# Side-chain swaps in a nanobody against a Pontibacter protein

The target is a cyclic nucleotide-binding domain-containing protein from Pontibacter.

Target sequence: MSVRDFIKRGMIEGESETLDRGSCIFRQGEEVSFFYLVTQGRVALTDYTTGKDEQAVAPPDYLLGITDLLHDTYSFTAYTLEHTELIRIKREAIKKALHENPMLRLYLLKMMSWEASLTNTAFE

Starting nanobody, numbered sequentially along the chain: DVQLQASGGGSVQAGGSLRLSCVASQNLSNVVIVGWYRQVPGSQRERVALIPPDEIIYAGSVEGRFTISRDNAKNSIYLQMNNLKPEDSAVYYCRARGYDDYWGQGTQVTVSS

This is the structural model for those sequences.
Amino acid sequence: MSVRDFIKRGMIEGESETLDRGSCIFRQGEEVSFFYLVTQGRVALTDYTTGKDEQAVAPPDYLLGITDLLHDTYSFTAYTLEHTELIRIKREAIKKALHENPMLRLYLLKMMSWEASLTNTAFE
Amino acid sequence: DVQLQASGGGSVQAGGSLRLSCVASQNLSNVVIVGWYRQVPGSQRERVALIPPDEIIYAGSVEGRFTISRDNAKNSIYLQMNNLKPEDSAVYYCRARGYDDYWGQGTQVTVSS
Repeated sequence: MSVRDFIKRGMIEGESETLDRGSCIFRQGEEVSFFYLVTQGRVALTDYTTGKDEQAVAPPDYLLGITDLLHDTYSFTAYTLEHTELIRIKREAIKKALHENPMLRLYLLKMMSWEASLTNTAFE
Repeated sequence: DVQLQASGGGSVQAGGSLRLSCVASQNLSNVVIVGWYRQVPGSQRERVALIPPDEIIYAGSVEGRFTISRDNAKNSIYLQMNNLKPEDSAVYYCRARGYDDYWGQGTQVTVSS
């Protein structure tokens, strides 16, 4: 069950938003107030401090900014690479949903650990 | 479909300068982020410089020595490299990101001490 499914079921409140190409969604160092589900379009994520550059498009069911759920500020700047449709979700709404729904918590941890699991061949 | 052709690499002594050019086969108006990356054999490709929509970003190791620029009239992206060091030796790749993600084929830079 994805974040999109939780929104459809009314378990997470979100607001639809449309952005033109080249828009900034959030900037590295700004206070983490929202997470964003990309429903259509592509977004680049850029980390200016480490020299690592995740210019990947957020796939469906990935929540932009989620890696900063427990941080005070965003670790990346996010730019739209084309016309993009988003669902904007308050940080508090995500925290509430994670507290109330163990399956959502497990789902997000599983998605966030994908890169780390590549070093553990026992499950590959 | 956009093709990127990188050029301007070569051999130079430490302290020298080179200017890399990257020419697109089509207008870059739909491109949001342009940049230069470099790769030493056996290492991961690393970011050197970017032009996102509202700023210019450099790797700390090249800041103050390198300047990225974009000339939309010529459909070109440039990297001016001054005060080159042996550590700057690599294959340099240009990149243009928009609806699609385009990479140049690379140009070799070799800096001898």

All structures and binding outcomes here are a model's predictions, not measurements.

## S29Q + L50Q

The starting nanobody is the first parent, the best design so far against which a mutant is judged. Its S29, in CDR1, grazes target R21, and its L50, in CDR2, grazes target T46.

With glutamine at both sites, the mutant ranks worse, and the parent stays. The model cannot place it reliably on the target. Losing the hydrophobic leucine may matter, but either swap could be responsible.

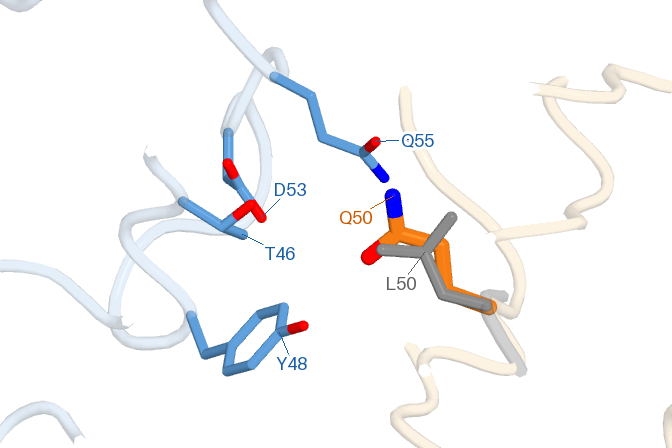
L50Q with target T46, Y48, D53 and Q55, showing the old side chain in gray, the new one in orange and target residues in blue. In every panel, a dashed line is a polar contact in that particular model; the description keeps to bonds found in a majority of the models.

## V32W + L50A

Nanobody V32, in CDR1, rests against target R21, G22 and L81. It becomes a much larger tryptophan, while L50, lightly touching target T46, shrinks to alanine.

The mutant is far less likely to bind, by the model, and no dependable pose emerges. Tryptophan may crowd a space that suits valine, while alanine may leave a gap.

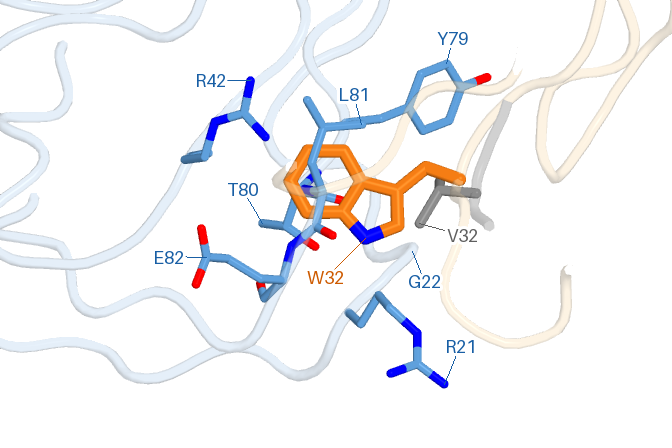
V32W, laid onto the parent's pose, with target R21, G22, R42, Y79, T80, L81 and E82.

## V32P + R97N

Proline replaces the valine lying against target R21, G22 and L81. Asparagine replaces R97, a CDR3 residue that skims target A44, Q55, A56 and L81.

The modelled interface deteriorates sharply, leaving the nanobody's position uncertain. Proline restricts the backbone and lacks an amide hydrogen, so it could distort CDR1, while asparagine shortens the reach of CDR3.

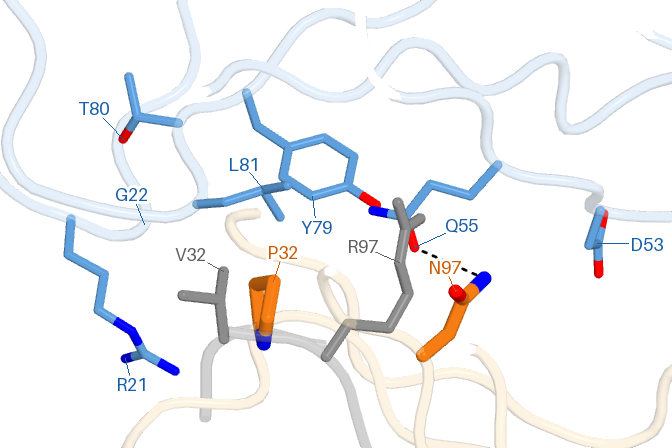
R97N and V32P with target R21, G22, D53, Q55, Y79, T80 and L81.

## N30R + G98M

In CDR1, N30 lies against target R21 and hydrogen-bonds to it. In CDR3, G98 has only glancing contact with target R42 and L81.

This mutant is predicted to bind more weakly. R30 still touches target R21, but the hydrogen bond gives way to two positive charges close together, a plausible penalty. M98 merely brushes target Q55 and L81. The pose also shifts: nanobody V32 and I33 reach target Y79, while nanobody P52 loses its contact with that ring and D54 its hydrogen bond to it.

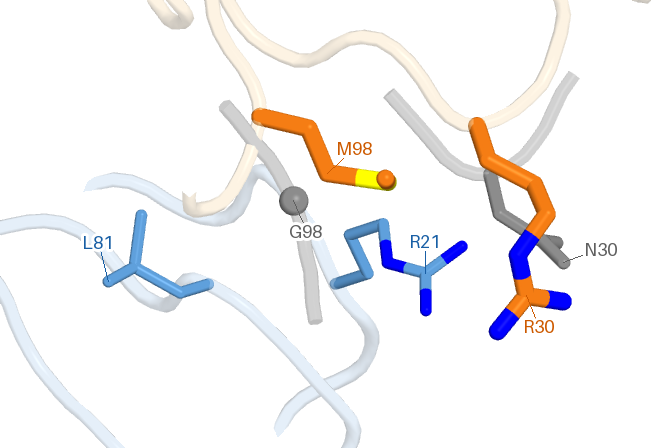
N30R and G98M with target R21 and L81.

## V32N + R97N

Asparagine now takes the place of both V32, which meets target R21, G22 and L81, and R97, which sits loosely near target A44, Q55, A56 and L81.

The result ranks far worse, with no trustworthy binding geometry. Asparagine is close to valine in size but polar, so it may be a poor neighbour for target L81. The accompanying R97N prevents a firm verdict on position 32.

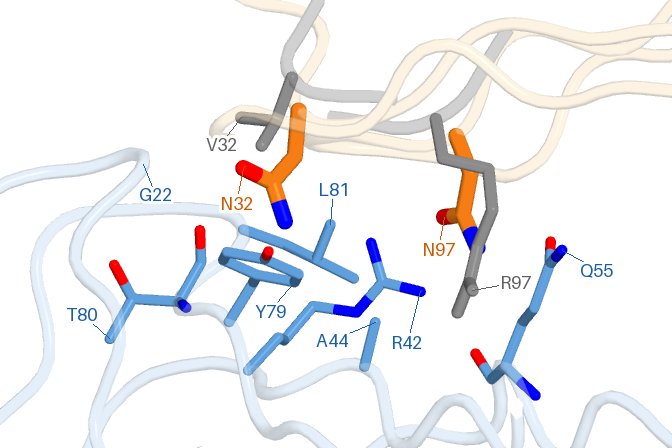
V32N and R97N, laid onto the parent's pose, with target G22, R42, A44, Q55, Y79, T80 and L81.

## S29P + R97K

S29, at the edge of target R21, becomes proline. R97, with its faint contacts around target Q55 and L81, becomes lysine and keeps its positive charge.

Predicted binding is much weaker, and the model settles on no clear pose. The old contacts are too light to explain this. Proline may alter the shape of CDR1, or lysine may fail to fill arginine's role.

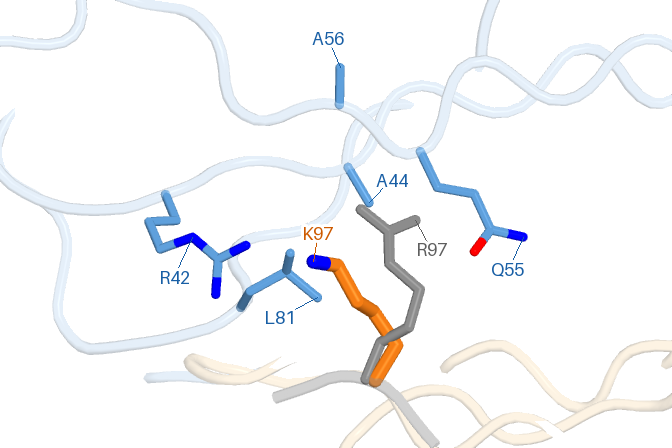
R97K, laid onto the parent's pose, with target R42, A44, Q55, A56 and L81.

## I33F + P53F

Nanobody I33, in CDR1, brushes target A44, Y79 and L81. Nanobody P53, in CDR2, nestles against target G22 and Y79.

With two phenylalanines, the modelled interface deteriorates greatly and the arrangement of the complex is unresolved. Both rings add bulk near target Y79, and removing proline may also loosen CDR2.

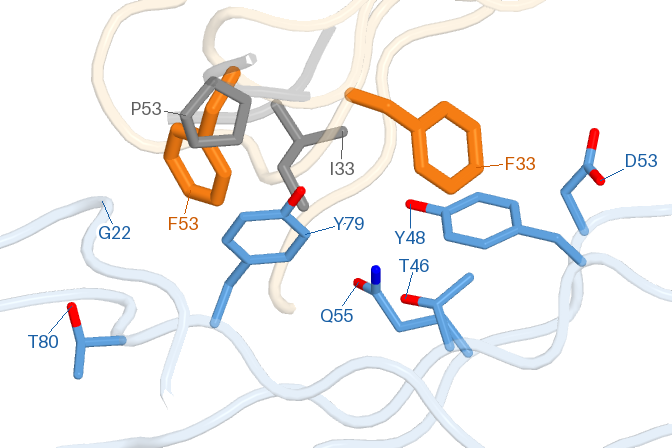
P53F and I33F with target G22, T46, Y48, D53, Q55, Y79 and T80.

## D54F + Y99N

D54, in CDR2, forms a salt bridge with target R27 and both touches and hydrogen-bonds to target Y79. Y99, in CDR3, leans on target E82 and hydrogen-bonds through its backbone to target R42.

By the model, binding becomes far less likely, and no pose is convincing. Phenylalanine cannot make aspartate's polar bonds, and asparagine offers much less surface than tyrosine. Either loss could contribute.

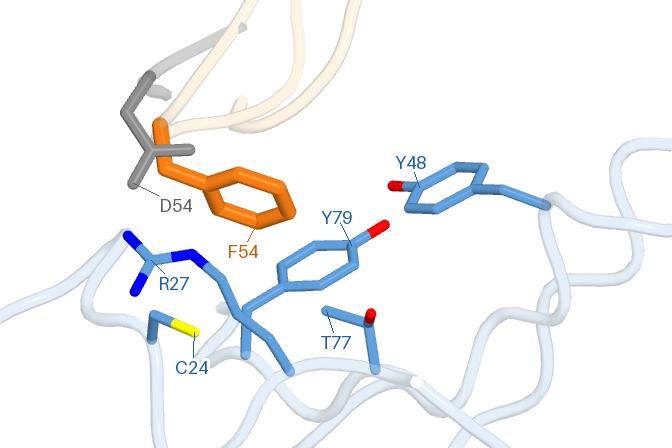
D54F with target C24, R27, Y48, T77 and Y79.

## S29N + G98I

Both nanobody residues make only marginal contact, S29 with target R21 and G98 with target R42 and L81.

The mutant ranks far below the parent and cannot be positioned with confidence. The contacts offer no explanation. Glycine can adopt backbone angles that the branched isoleucine cannot, so CDR3 may be strained.

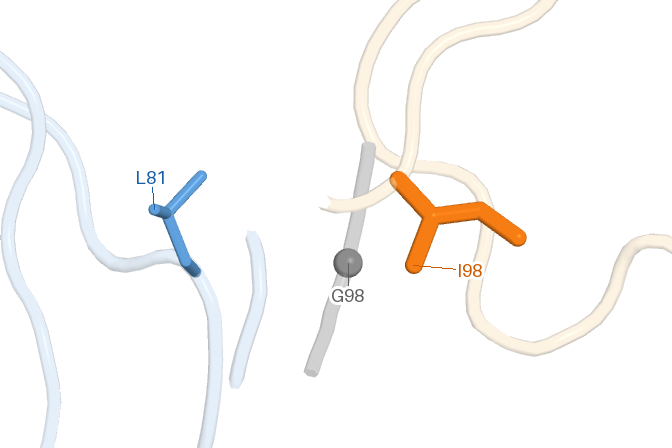
G98I with target L81.

## P52W + G98L

P52, in CDR2, sits against target Y79 and becomes tryptophan. G98, just within reach of target R42 and L81, becomes leucine.

Here the nanobody is predicted to bind far more weakly, with no reliable pose. Each swap replaces a compact residue that shapes a loop with a bulky one, so crowding or a changed backbone is plausible.

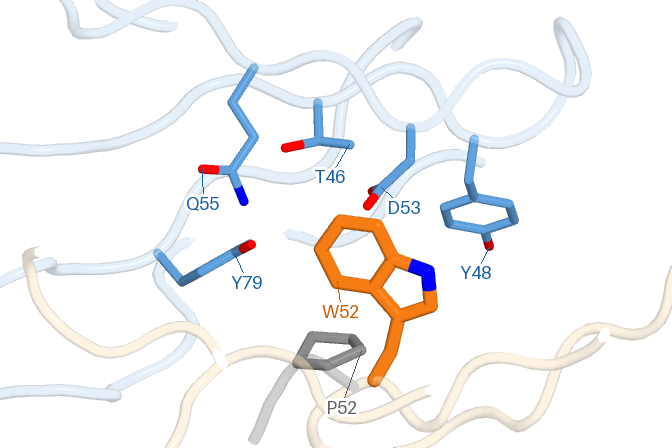
P52W with target T46, Y48, D53, Q55 and Y79.

## P53F + R97L

Phenylalanine again replaces the proline against target G22 and Y79. This time it comes with leucine in place of R97, which skirts target A44, Q55, A56 and L81.

The modelled interface deteriorates severely, and the binding mode is uncertain. P53F has now fared badly with two different partners, which casts suspicion on it without clearing R97L.

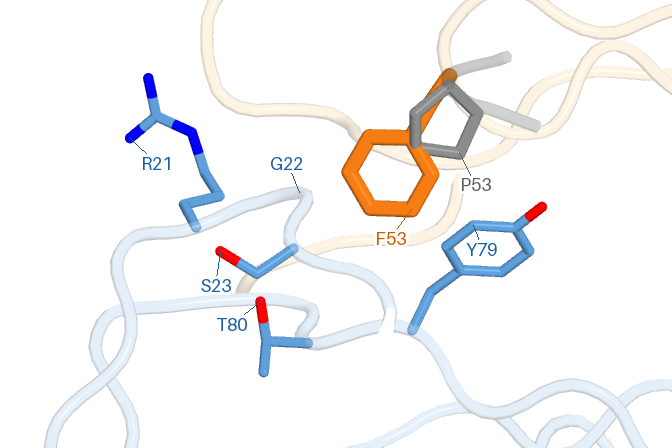
P53F, laid onto the parent's pose, with target R21, G22, S23, Y79 and T80.

## R97W + Y99V

Both swaps are in CDR3. R97 makes only light contact with target A44, Q55, A56 and L81, while Y99 touches target E82 and makes a backbone hydrogen bond to target R42.

The modelled interface improves, and this mutant becomes the parent. W97 lies against target Q55, and V99 against target R42. Tryptophan's broad face may cover the glutamine better than a flexible arginine does, and the swap removes a positive charge near target R42. Neither swap is tested alone, so they share the credit.

The pose shifts too. Nanobody V32 and I33 now meet target Y79, and P52 moves from that tyrosine to target Y48. Framework R47 trades its hydrogen bond to the backbone of target D47 for a salt bridge with target D53. Nanobody D54 loses its salt bridge to target R27.

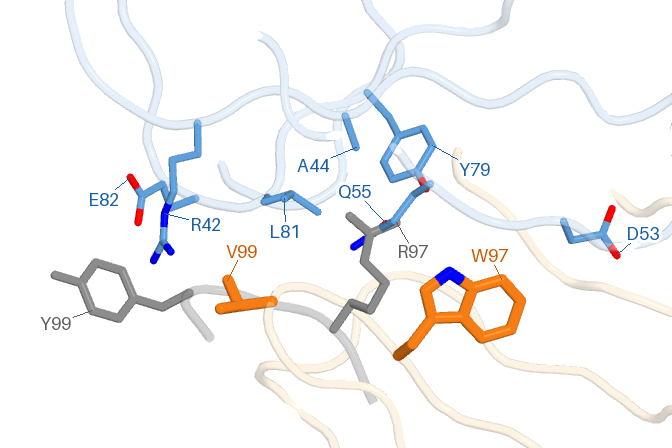
R97W and Y99V with target R42, A44, D53, Q55, Y79, L81 and E82.

## P52L + I57R

In the parent, which now carries R97W + Y99V, the CDR2 residues P52 and I57 both rest on target Y48.

The mutant is less likely to bind, by the model. L52 touches target Y48 and Y79, and R57 stays on Y48, but the pose moves. Nanobody V32 and I33 leave target Y79, and framework Y37 loses its hydrogen bond to target D53. Nanobody R47 gains hydrogen bonds to the target backbone and D54 regains target R27, yet these apparently do not compensate.

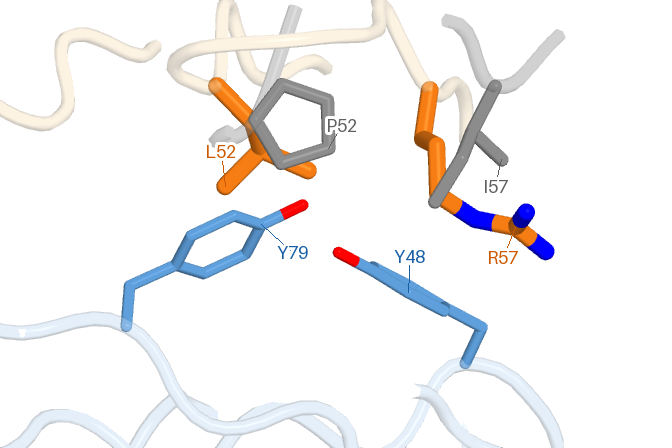
P52L and I57R with target Y48 and Y79.

## S29A + P53F

Nanobody S29 only just reaches target R21, while P53 fits against target G22 and Y79.

This pair ranks worse than the parent. A29 has no lasting contact, and F53 keeps target Y79 but exchanges G22 for S23 and C24. Nanobody N30 loses its hydrogen bond to target R21, and V32 loses target R21 and L81. The larger ring may be levering CDR1 away, at a cost that new contacts by nanobody I33, D54 and W97 do not offset.

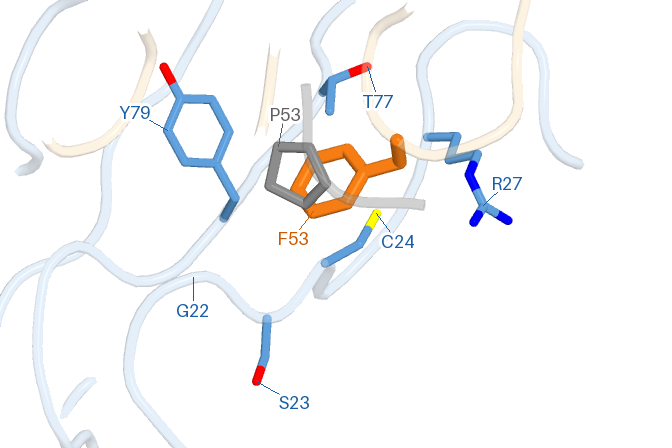
P53F with target G22, S23, C24, R27, T77 and Y79.

## I33F + P53F

This pair returns on the parent with the altered CDR3. Here nanobody I33 lies against target Y79, and P53 against target G22 and Y79.

Predicted binding is weaker, although this time the model does find a pose. F33 spreads across target T46, Y48 and Y79, and F53 reaches target S23, C24 and Y79. Nanobody V32 again loses target R21 and L81, and L50 loses target D53. The repeated loss at V32 points toward the shared P53F swap: larger side chains can gain contacts while costing their neighbours others.

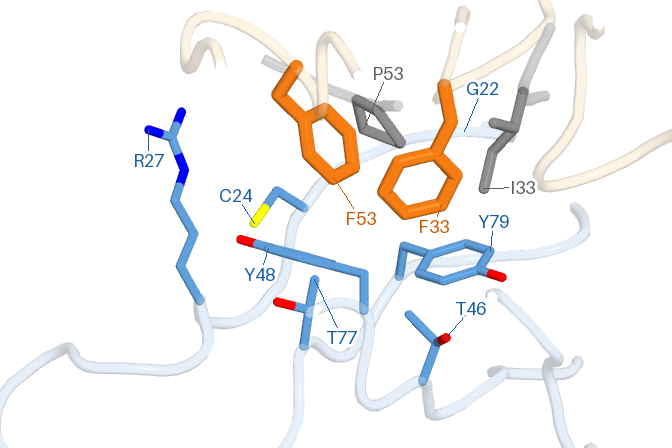
P53F and I33F with target G22, C24, R27, T46, Y48, T77 and Y79.

## I33S + L50I

Serine replaces nanobody I33, which touches target Y79. Isoleucine replaces L50, which in the current pose presses against target Y48 and D53.

The mutant is predicted to bind more tightly and becomes the parent. S33 makes no persistent contact, I50 keeps both of leucine's partners, and framework R47 gains contact with target G51. These small differences do not fully explain the gain. A smaller residue at 33 may relieve crowding, or isoleucine's branching may fit better.

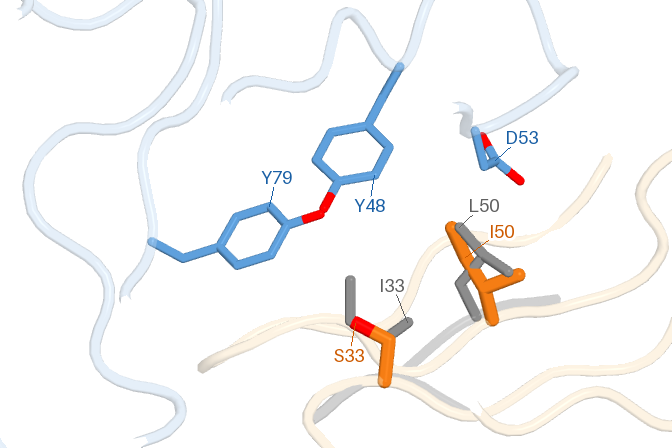
L50I and I33S with target Y48, D53 and Y79.

## I50T + P53L

Nanobody I50, seated against target Y48 and D53, becomes the smaller, polar threonine. Nanobody P53, against target G22 and Y79, becomes leucine.

The modelled interface deteriorates markedly, so the parent stays. T50 loses target Y48 and only grazes D53. L53 keeps target Y79 but trades G22 for C24, and nanobody V32 loses target L81, echoing the phenylalanine mutants. Nanobody Q44 and R47 add hydrogen bonds and D54 recovers its salt bridge, but the lost nonpolar contact probably matters more.

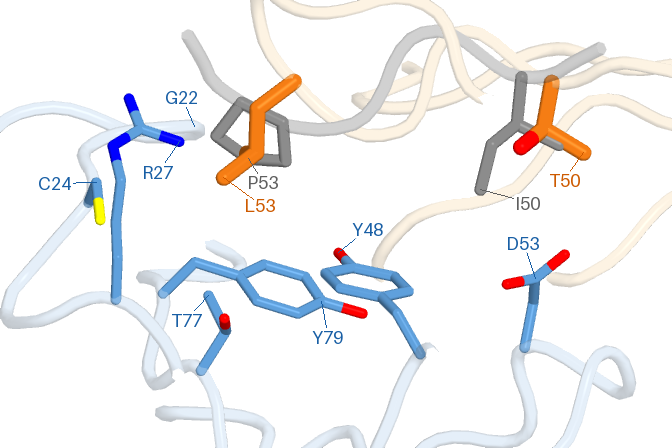
P53L and I50T with target G22, C24, R27, Y48, D53, T77 and Y79.

## What the predictions favor

The best design carries I33S + L50I + R97W + Y99V. It ranks far better than the starting nanobody, and the model is confident in its interface.

Final nanobody: DVQLQASGGGSVQAGGSLRLSCVASQNLSNVVSVGWYRQVPGSQRERVAIIPPDEIIYAGSVEGRFTISRDNAKNSIYLQMNNLKPEDSAVYYCRAWGVDDYWGQGTQVTVSS

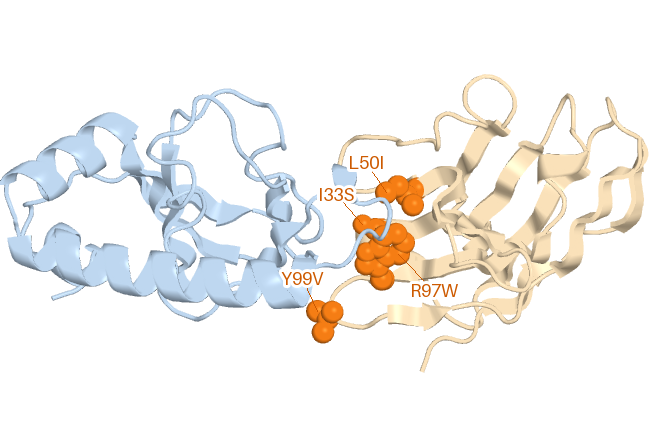
The whole final complex, with the target in pale blue, the nanobody in pale orange and the side chains that differ from the start as orange spheres.

The predictions favor compact, nonpolar side chains around the target's two interface tyrosines. Nanobody V32 and P53 meet target G22 and Y79, with V32 also touching target R21 and L81. Nanobody I50, P52 and I57 cover target Y48, while position 33 can be small. In CDR3, the favored combination is an aromatic W97 against target Q55, a glycine at 98 whose backbone hydrogen-bonds to Q55, and a small hydrophobic V99 against target R42.

Polar contacts complete the modelled interface. Target D53 takes a hydrogen bond from nanobody Y37 and a salt bridge from R47, and its backbone bonds to nanobody R95. The acidic nanobody E55 pairs with target R27. Restoring the salt bridge from nanobody D54 to that arginine is not enough to rescue a mutant.

The predictions argue against replacing nanobody V32, enlarging P52, P53 or G98, putting a small or polar residue at 50, or placing a positive charge at 30 beside target R21. Because every swap is tested in a pair, these preferences are inferences, best supported where several mutants agree, as at positions 32, 50, 53 and 98.